# Shaping a minibinder for holo-[acyl-carrier-protein] synthase

The target is bacterial holo-[acyl-carrier-protein] synthase.

Target sequence: MIFGIGVDLVEVSRIRESLEKFPERFARKVFTKVEQEYCTRMPEPAMHYAARFAAKESFLKALGTGKARGIAWTEVGVANLDSGQPTLELSGRAAEVMAERGAAVAHVSLSHSKGHALAAVVLEKLGE

Starting minibinder: DMEEKKEVIEKEKKELNKVSSVEDKMKVAGEMLKGVLEYIDNDEIDELIKLVEKVLIEFIILKQ

Predicted starting complex, target first:
Amino acid sequence: MIFGIGVDLVEVSRIRESLEKFPERFARKVFTKVEQEYCTRMPEPAMHYAARFAAKESFLKALGTGKARGIAWTEVGVANLDSGQPTLELSGRAAEVMAERGAAVAHVSLSHSKGHALAAVVLEKLGE
Amino acid sequence: DMEEKKEVIEKEKKELNKVSSVEDKMKVAGEMLKGVLEYIDNDEIDELIKLVEKVLIEFIILKQ
Repeated sequence: MIFGIGVDLVEVSRIRESLEKFPERFARKVFTKVEQEYCTRMPEPAMHYAARFAAKESFLKALGTGKARGIAWTEVGVANLDSGQPTLELSGRAAEVMAERGAAVAHVSLSHSKGHALAAVVLEKLGE
Repeated sequence: DMEEKKEVIEKEKKELNKVSSVEDKMKVAGEMLKGVLEYIDNDEIDELIKLVEKVLIEFIILKQ
């Protein structure tokens, strides 16, 4: 059973500019350590960061709350399985809000180009 | 042209019907997202994104 779905499009240049303007503060405020380690290993980190930001926005759309419920960006993180498949890891306030609203499991898909990133998040409903 | 792209996305719904797990459906969704990026310069890109959302809702929910 599906609780909600969100899709979000992010311009890579917007993320690149933020990383350049605030190189440590933006990354630490928005991205988990796992995300930072993954993205910085890539030849062009900005497009991978943009995909992760799109995933966070997609999660908030799927949850239906936006950030107003006290959810920090770092509480919604992308991790990759050994296969390379992305997963969504939730912590802190994000996990609490999911439970309060009856959402249990999050799924994520990512895509990017040099100029744009797009993500989709699906939240499954807690069982009957 | 936009109508033709919308029809292509609707036909991609068949790939969602061929897979049973949500995990595999999300892989198909990734391919849909890749296709949407090919239309990034189109003024109606937001309509394509909403169509993908609708397709995912219909087929992930209906195929539970």

All structures here are computed, so every effect on binding is a prediction rather than a measurement.

## Helix 2 and the target's strands

What happens with A29→I/D41→E, when the binder's A29 only grazes target S109 and its loop residue D41 has no steady partner? The pair is predicted to strengthen binding and is carried forward. I29 lightly touches target S109 and A120, while E41 stays free. The larger side chain may fill a gap, though neither substitution is tested alone.

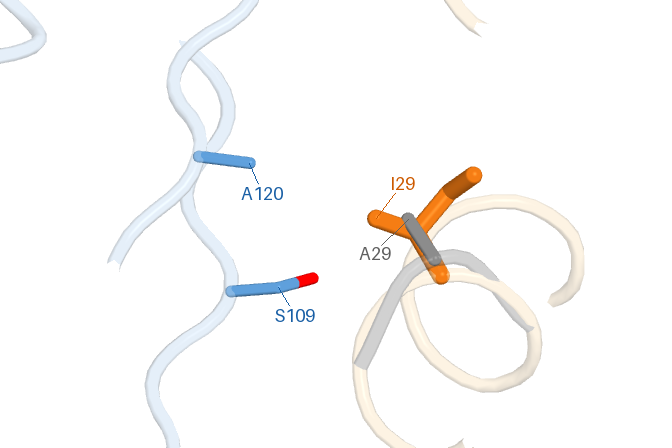
A29→I beside target S109 and A120, with the old side chain gray, the new one orange and target residues blue. These views use one predicted model apiece and draw its polar contacts as dashes; some don't hold up in repeat predictions, and the text doesn't count them.

How does I29→S/I49→W fare, changing that new isoleucine and a helix 3 residue resting on target V7 and L9? Predicted binding weakens sharply, and the candidate has no reliable placement on the target. Tryptophan may crowd the strand, or serine may give up useful nonpolar surface.

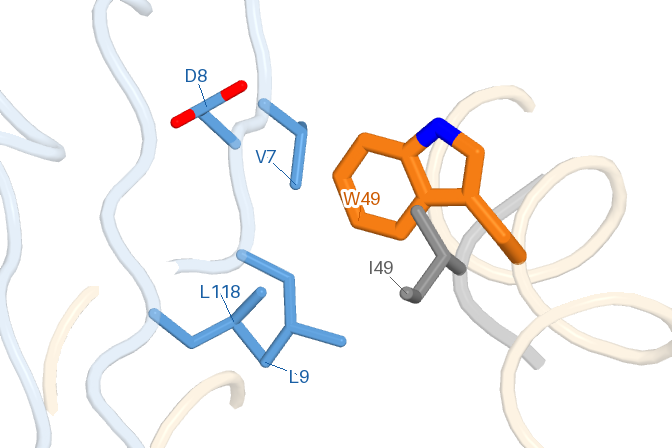
I49→W laid onto the earlier design's pose, with target V7, D8, L9 and L118.

What about M26→A/K27→L, where M26 lies against target H107, V108, S109 and V122, and K27 skims target Q85? This candidate is predicted to weaken binding greatly, and no convincing complex emerges. Losing methionine's long, well-packed side chain is a plausible cause, although the leucine could contribute.

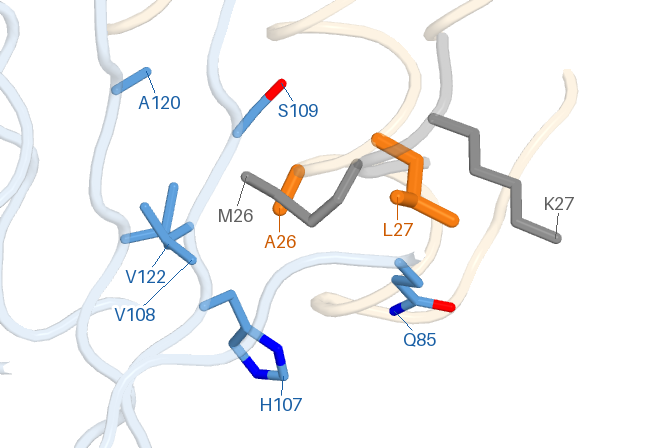
M26→A/K27→L with target Q85, H107, V108, S109, A120 and V122.

L33 sits on target S109, L118 and A119, so what follows from changing it along with K27, in K27→Y/L33→K? Binding is predicted to weaken severely, leaving the binder's position uncertain. Burying lysine's positive charge against these strands is probably costly, but the tyrosine's effect cannot be separated out.

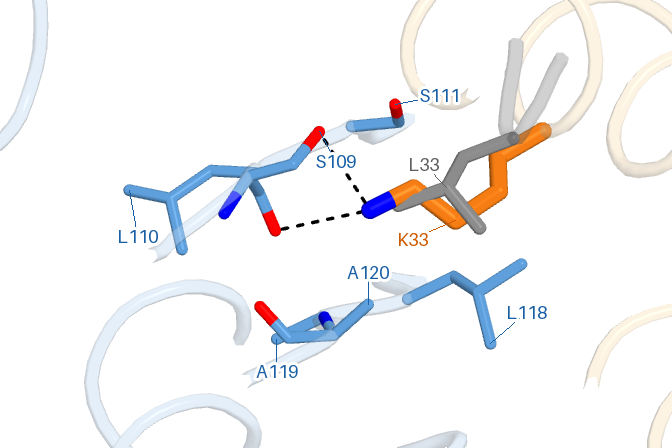
L33→K among target S109, S111, L118 and A119.

## The loop and its flanking helices

What does I40→Y/I60→Y do, given that loop residue I40 touches target L9 and H116, and I60 in helix 3 touches target I2 and V122? The tyrosines are predicted to weaken binding, with no dependable pose to inspect. Either site might struggle to accommodate a large ring tipped with a polar hydroxyl.

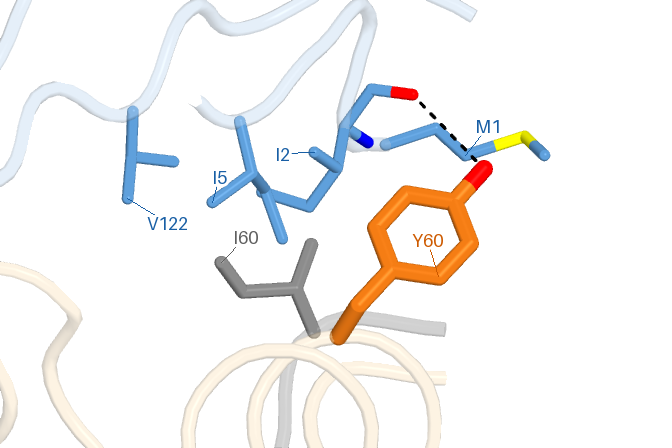
I60→Y near target M1, I2, I5 and V122.

And I40→L/E41→Y, which alters the same contact with target L9 and H116 plus the unengaged residue next door? The prediction is much weaker binding, again without a trustworthy arrangement. Contacts offer no explanation, though the loop's shape may be sensitive to side-chain branching or to losing a charge.

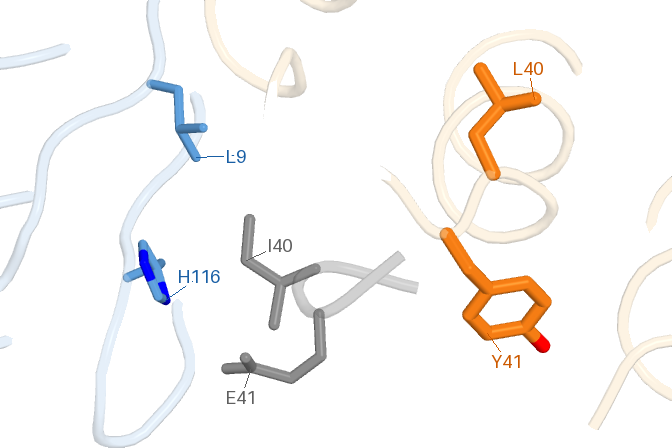
I40→L/E41→Y laid onto the earlier design's pose, beside target L9 and H116.

What if the isoleucines facing target L9/H116 and I2/V122 change by I40→V/I60→F instead? This combination is predicted to strengthen binding and becomes the best design so far. V40 keeps target H116, and F60 keeps target I2. Neither adds a partner, so a compact loop residue or a wholly nonpolar ring may simply fit better.

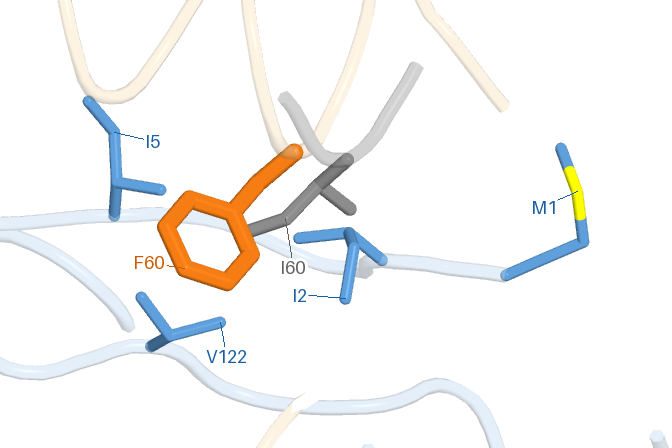
I60→F near target M1, I2, I5 and V122.

How does I49→V affect the contact with target V7 and L9? Modelled binding strengthens, and the valine stays. V49 now meets target L9 and L118. Elsewhere, binder V22 reaches target E124, and binder I45 takes over target H116 from L37 and V40. A smaller side chain may let the helices settle differently.

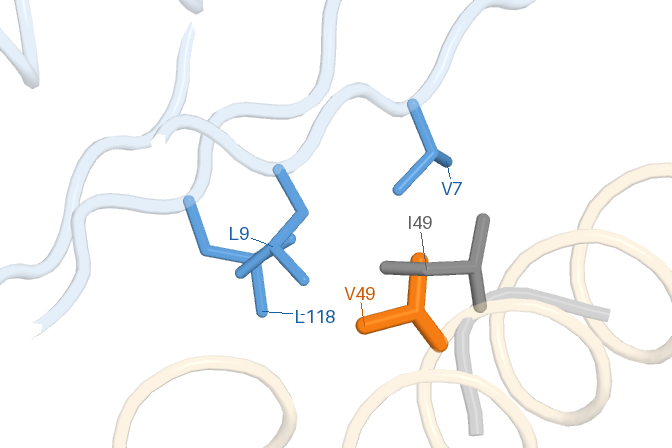
I49→V with target V7, L9 and L118.

What comes of L33→H/I61→K, when L33 nestles against target S109, L110, L118 and A119, and I61 covers target I2? Together they are predicted to weaken binding. H33 retains only target L118, and the new lysine has no lasting contact. Binder G30 gains backbone hydrogen bonds to target S109 and S111, apparently too little to repay the lost packing.

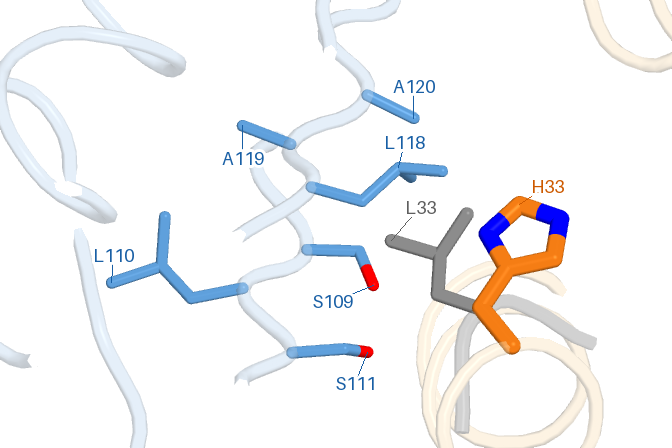
L33→H among target S109, L110, L118 and A119.

## Helix 1, behind the contact face

Does K5→I matter, given that this binder lysine has no steady contact with the target? It is predicted to strengthen binding greatly and joins the best design so far. The isoleucine makes no steady contact either. Binder L37 and V40 regain target H116, and V49 shifts from target L9 to V7, but these changes hardly explain so large an effect. The substitution may stabilize the binder's own fold.

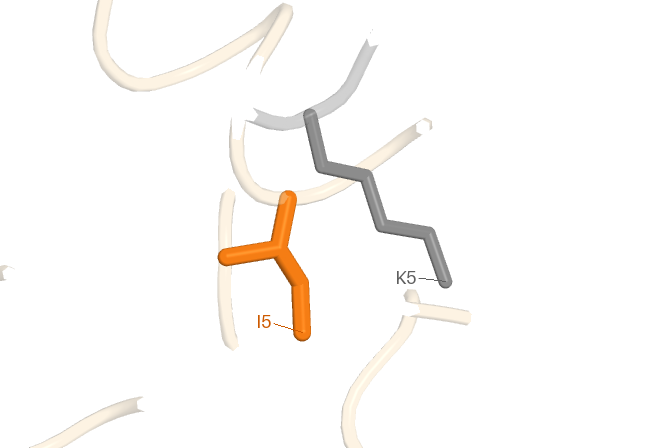
K5→I in the binder, with no target residue close enough to be drawn.

## Across the face of helices 2 and 3

What does F60→P do where the ring leans on target I2 and V122? Predicted binding weakens. P60 holds neither partner, and binder I61 also loses target I2, although binder L56 and L62 move onto the patch. Proline removes the aromatic surface and probably distorts the end of the helix.

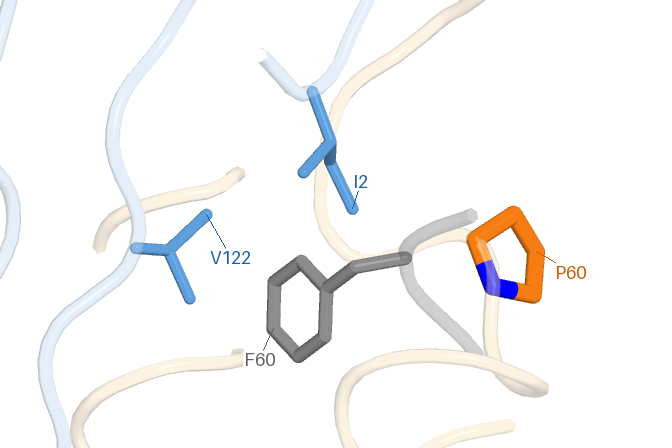
F60→P beside target I2 and V122.

How about V22→I/L33→F, enlarging the residues on target H107 and on the patch around target S109 and L118? Predicted binding is about the same, so neither is kept. I22 adds target E124 and F33 adds target A120. There seems to be room for more bulk here, without any clear reward.

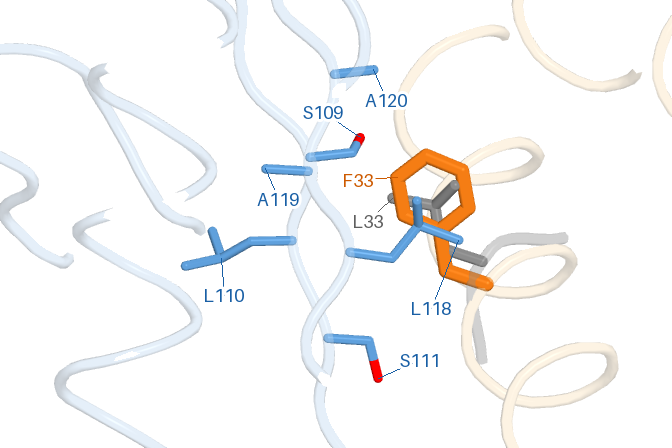
L33→F among target S109, L110, L118, A119 and A120.

What happens with L33→E/I45→V, which puts an acid on that same patch and trims a residue touching target L9 and E11? The models show little change in binding, and the candidate is set aside. E33 hydrogen-bonds to target S109 and S111 and to the backbone of L110 and A120, while V45 keeps only target L9. Those bonds may offset the cost of burying a charge.

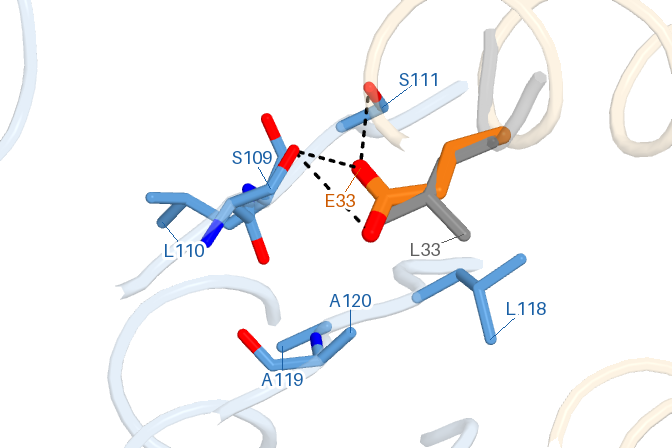
L33→E with target S109, L110, S111, L118 and A120.

V49 now rests on target V7 alone, so what does V49→M bring? Expected binding stays level, and valine remains. Methionine spans target V7, D8, L9 and L118, but binder L37 and V40 lose target H116. Its flexible chain seems to trade contact in one place for contact in another.

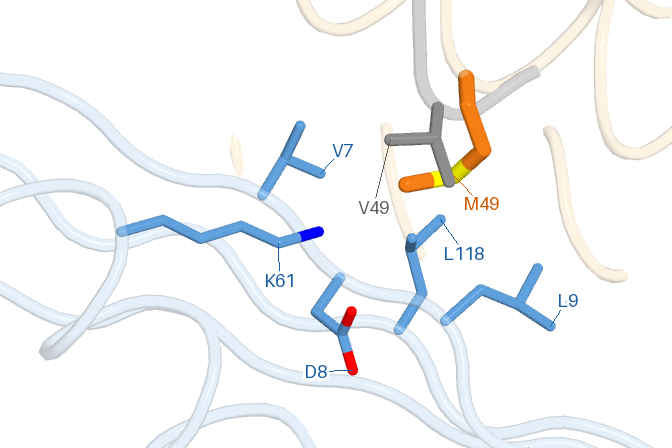
V49→M with target V7, D8, L9, K61 and L118.

## The edges of the interface

What is the effect of V40→W at the loop's contact with target H116? It is predicted to weaken binding. W40 still touches that histidine, but binder L37 no longer does. The bulky ring may displace its neighbor, consistent with this position favoring compact, beta-branched residues.

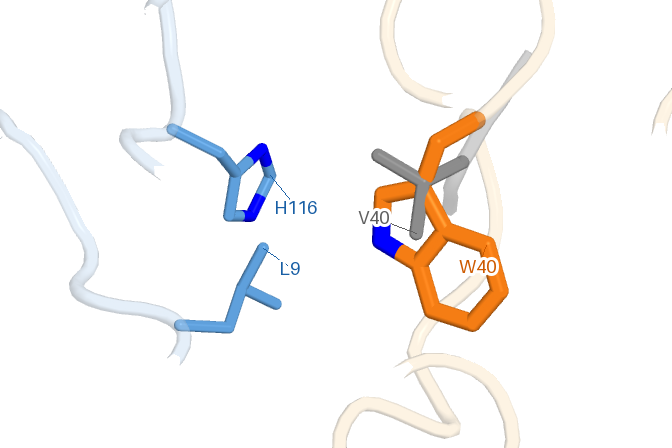
V40→W near target L9 and H116.

L48 only brushes target L9 and L118, so how does L48→E play out? Binding weakens in the prediction, despite some added contacts elsewhere. E48 keeps just a faint touch on target L9. A charge beside these leucines probably sheds water without finding a hydrogen-bond partner in return.

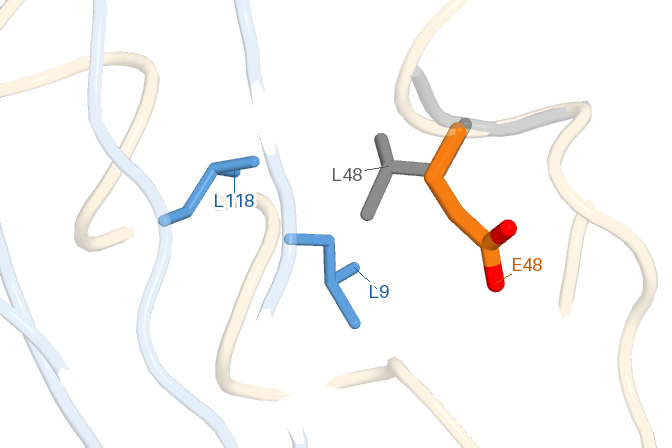
L48→E beside target L9 and L118.

What about K34→N, where the lysine just reaches target S111? Computed binding hardly moves, and the substitution is not retained. N34 forms a hydrogen bond with that serine, which may be worth little more than the bonds to water it replaces.

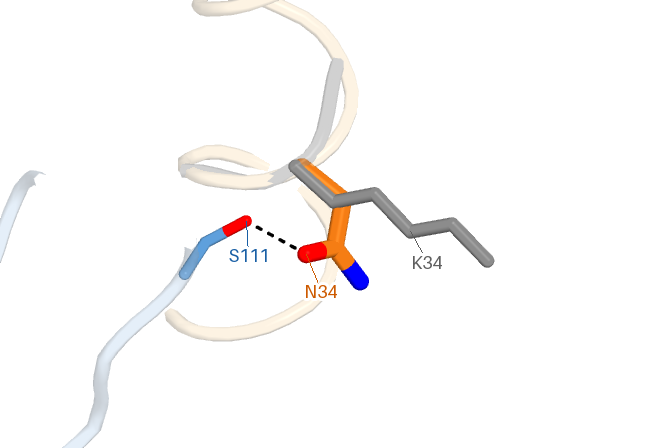
K34→N next to target S111.

Where does K27→V/V52→L lead, with K27 grazing target Q85 and V52 lying on target V7? Predicted binding is essentially unchanged, so the best design so far stands. V27 loses touch with the target, while L52 keeps target V7 and adds L118. The two effects may each be small, or they may cancel.

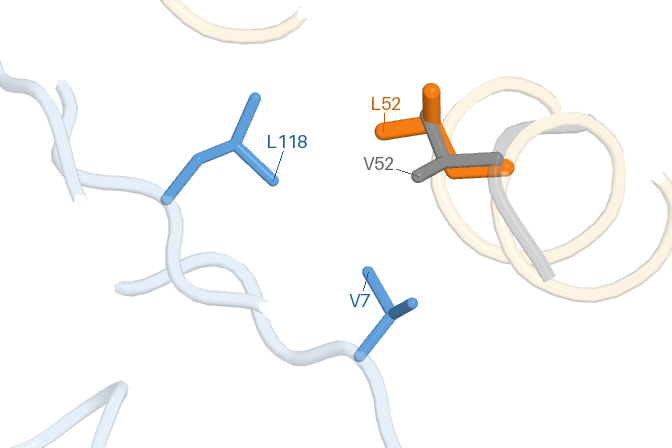
V52→L with target V7 and L118.

## The whole interface

The best design overall carries K5→I/A29→I/I40→V/D41→E/I49→V/I60→F and is predicted to bind far more strongly than the starting minibinder.

Final sequence: DMEEIKEVIEKEKKELNKVSSVEDKMKVIGEMLKGVLEYVENDEIDELVKLVEKVLIEFFILKQ

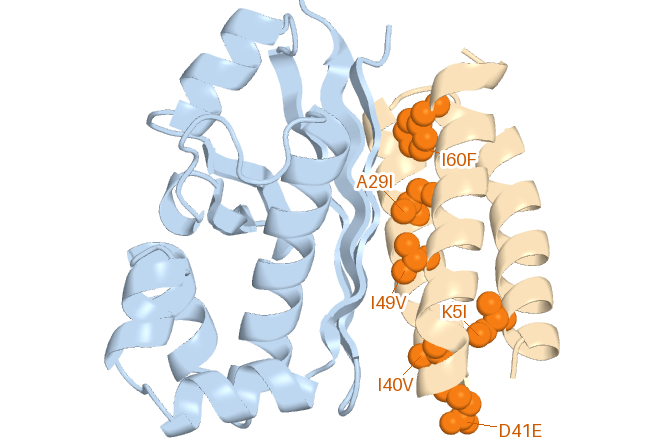
The final complex, with the target pale blue, the binder pale orange and side chains that differ from the start as orange spheres.

The predictions favor a largely nonpolar face laid across the target's strands. On helix 2, M26 covers target H107 through S109 and V122, and forms a backbone hydrogen bond to S109. Binder L33 and L37 continue the packing around target L118. Position 33 also accepts phenylalanine or a well-bonded glutamate in the pairs tried, whereas candidates with lysine or histidine there fare worse.

On helix 3, I45, V49, V52, L56 and I57 line target L9, V7 and I5, while F60 and I61 cover target I2. The models favor valine or flexible methionine at binder position 49, a compact branched residue at 40, and isoleucine over lysine at 5, away from the interface.

They argue against tryptophan at binder position 40, glutamate at 48 and proline at 60. Less certainly, because the substitutions come in pairs, they also discourage shortening M26, placing tryptophan at 49 or putting lysine at 61.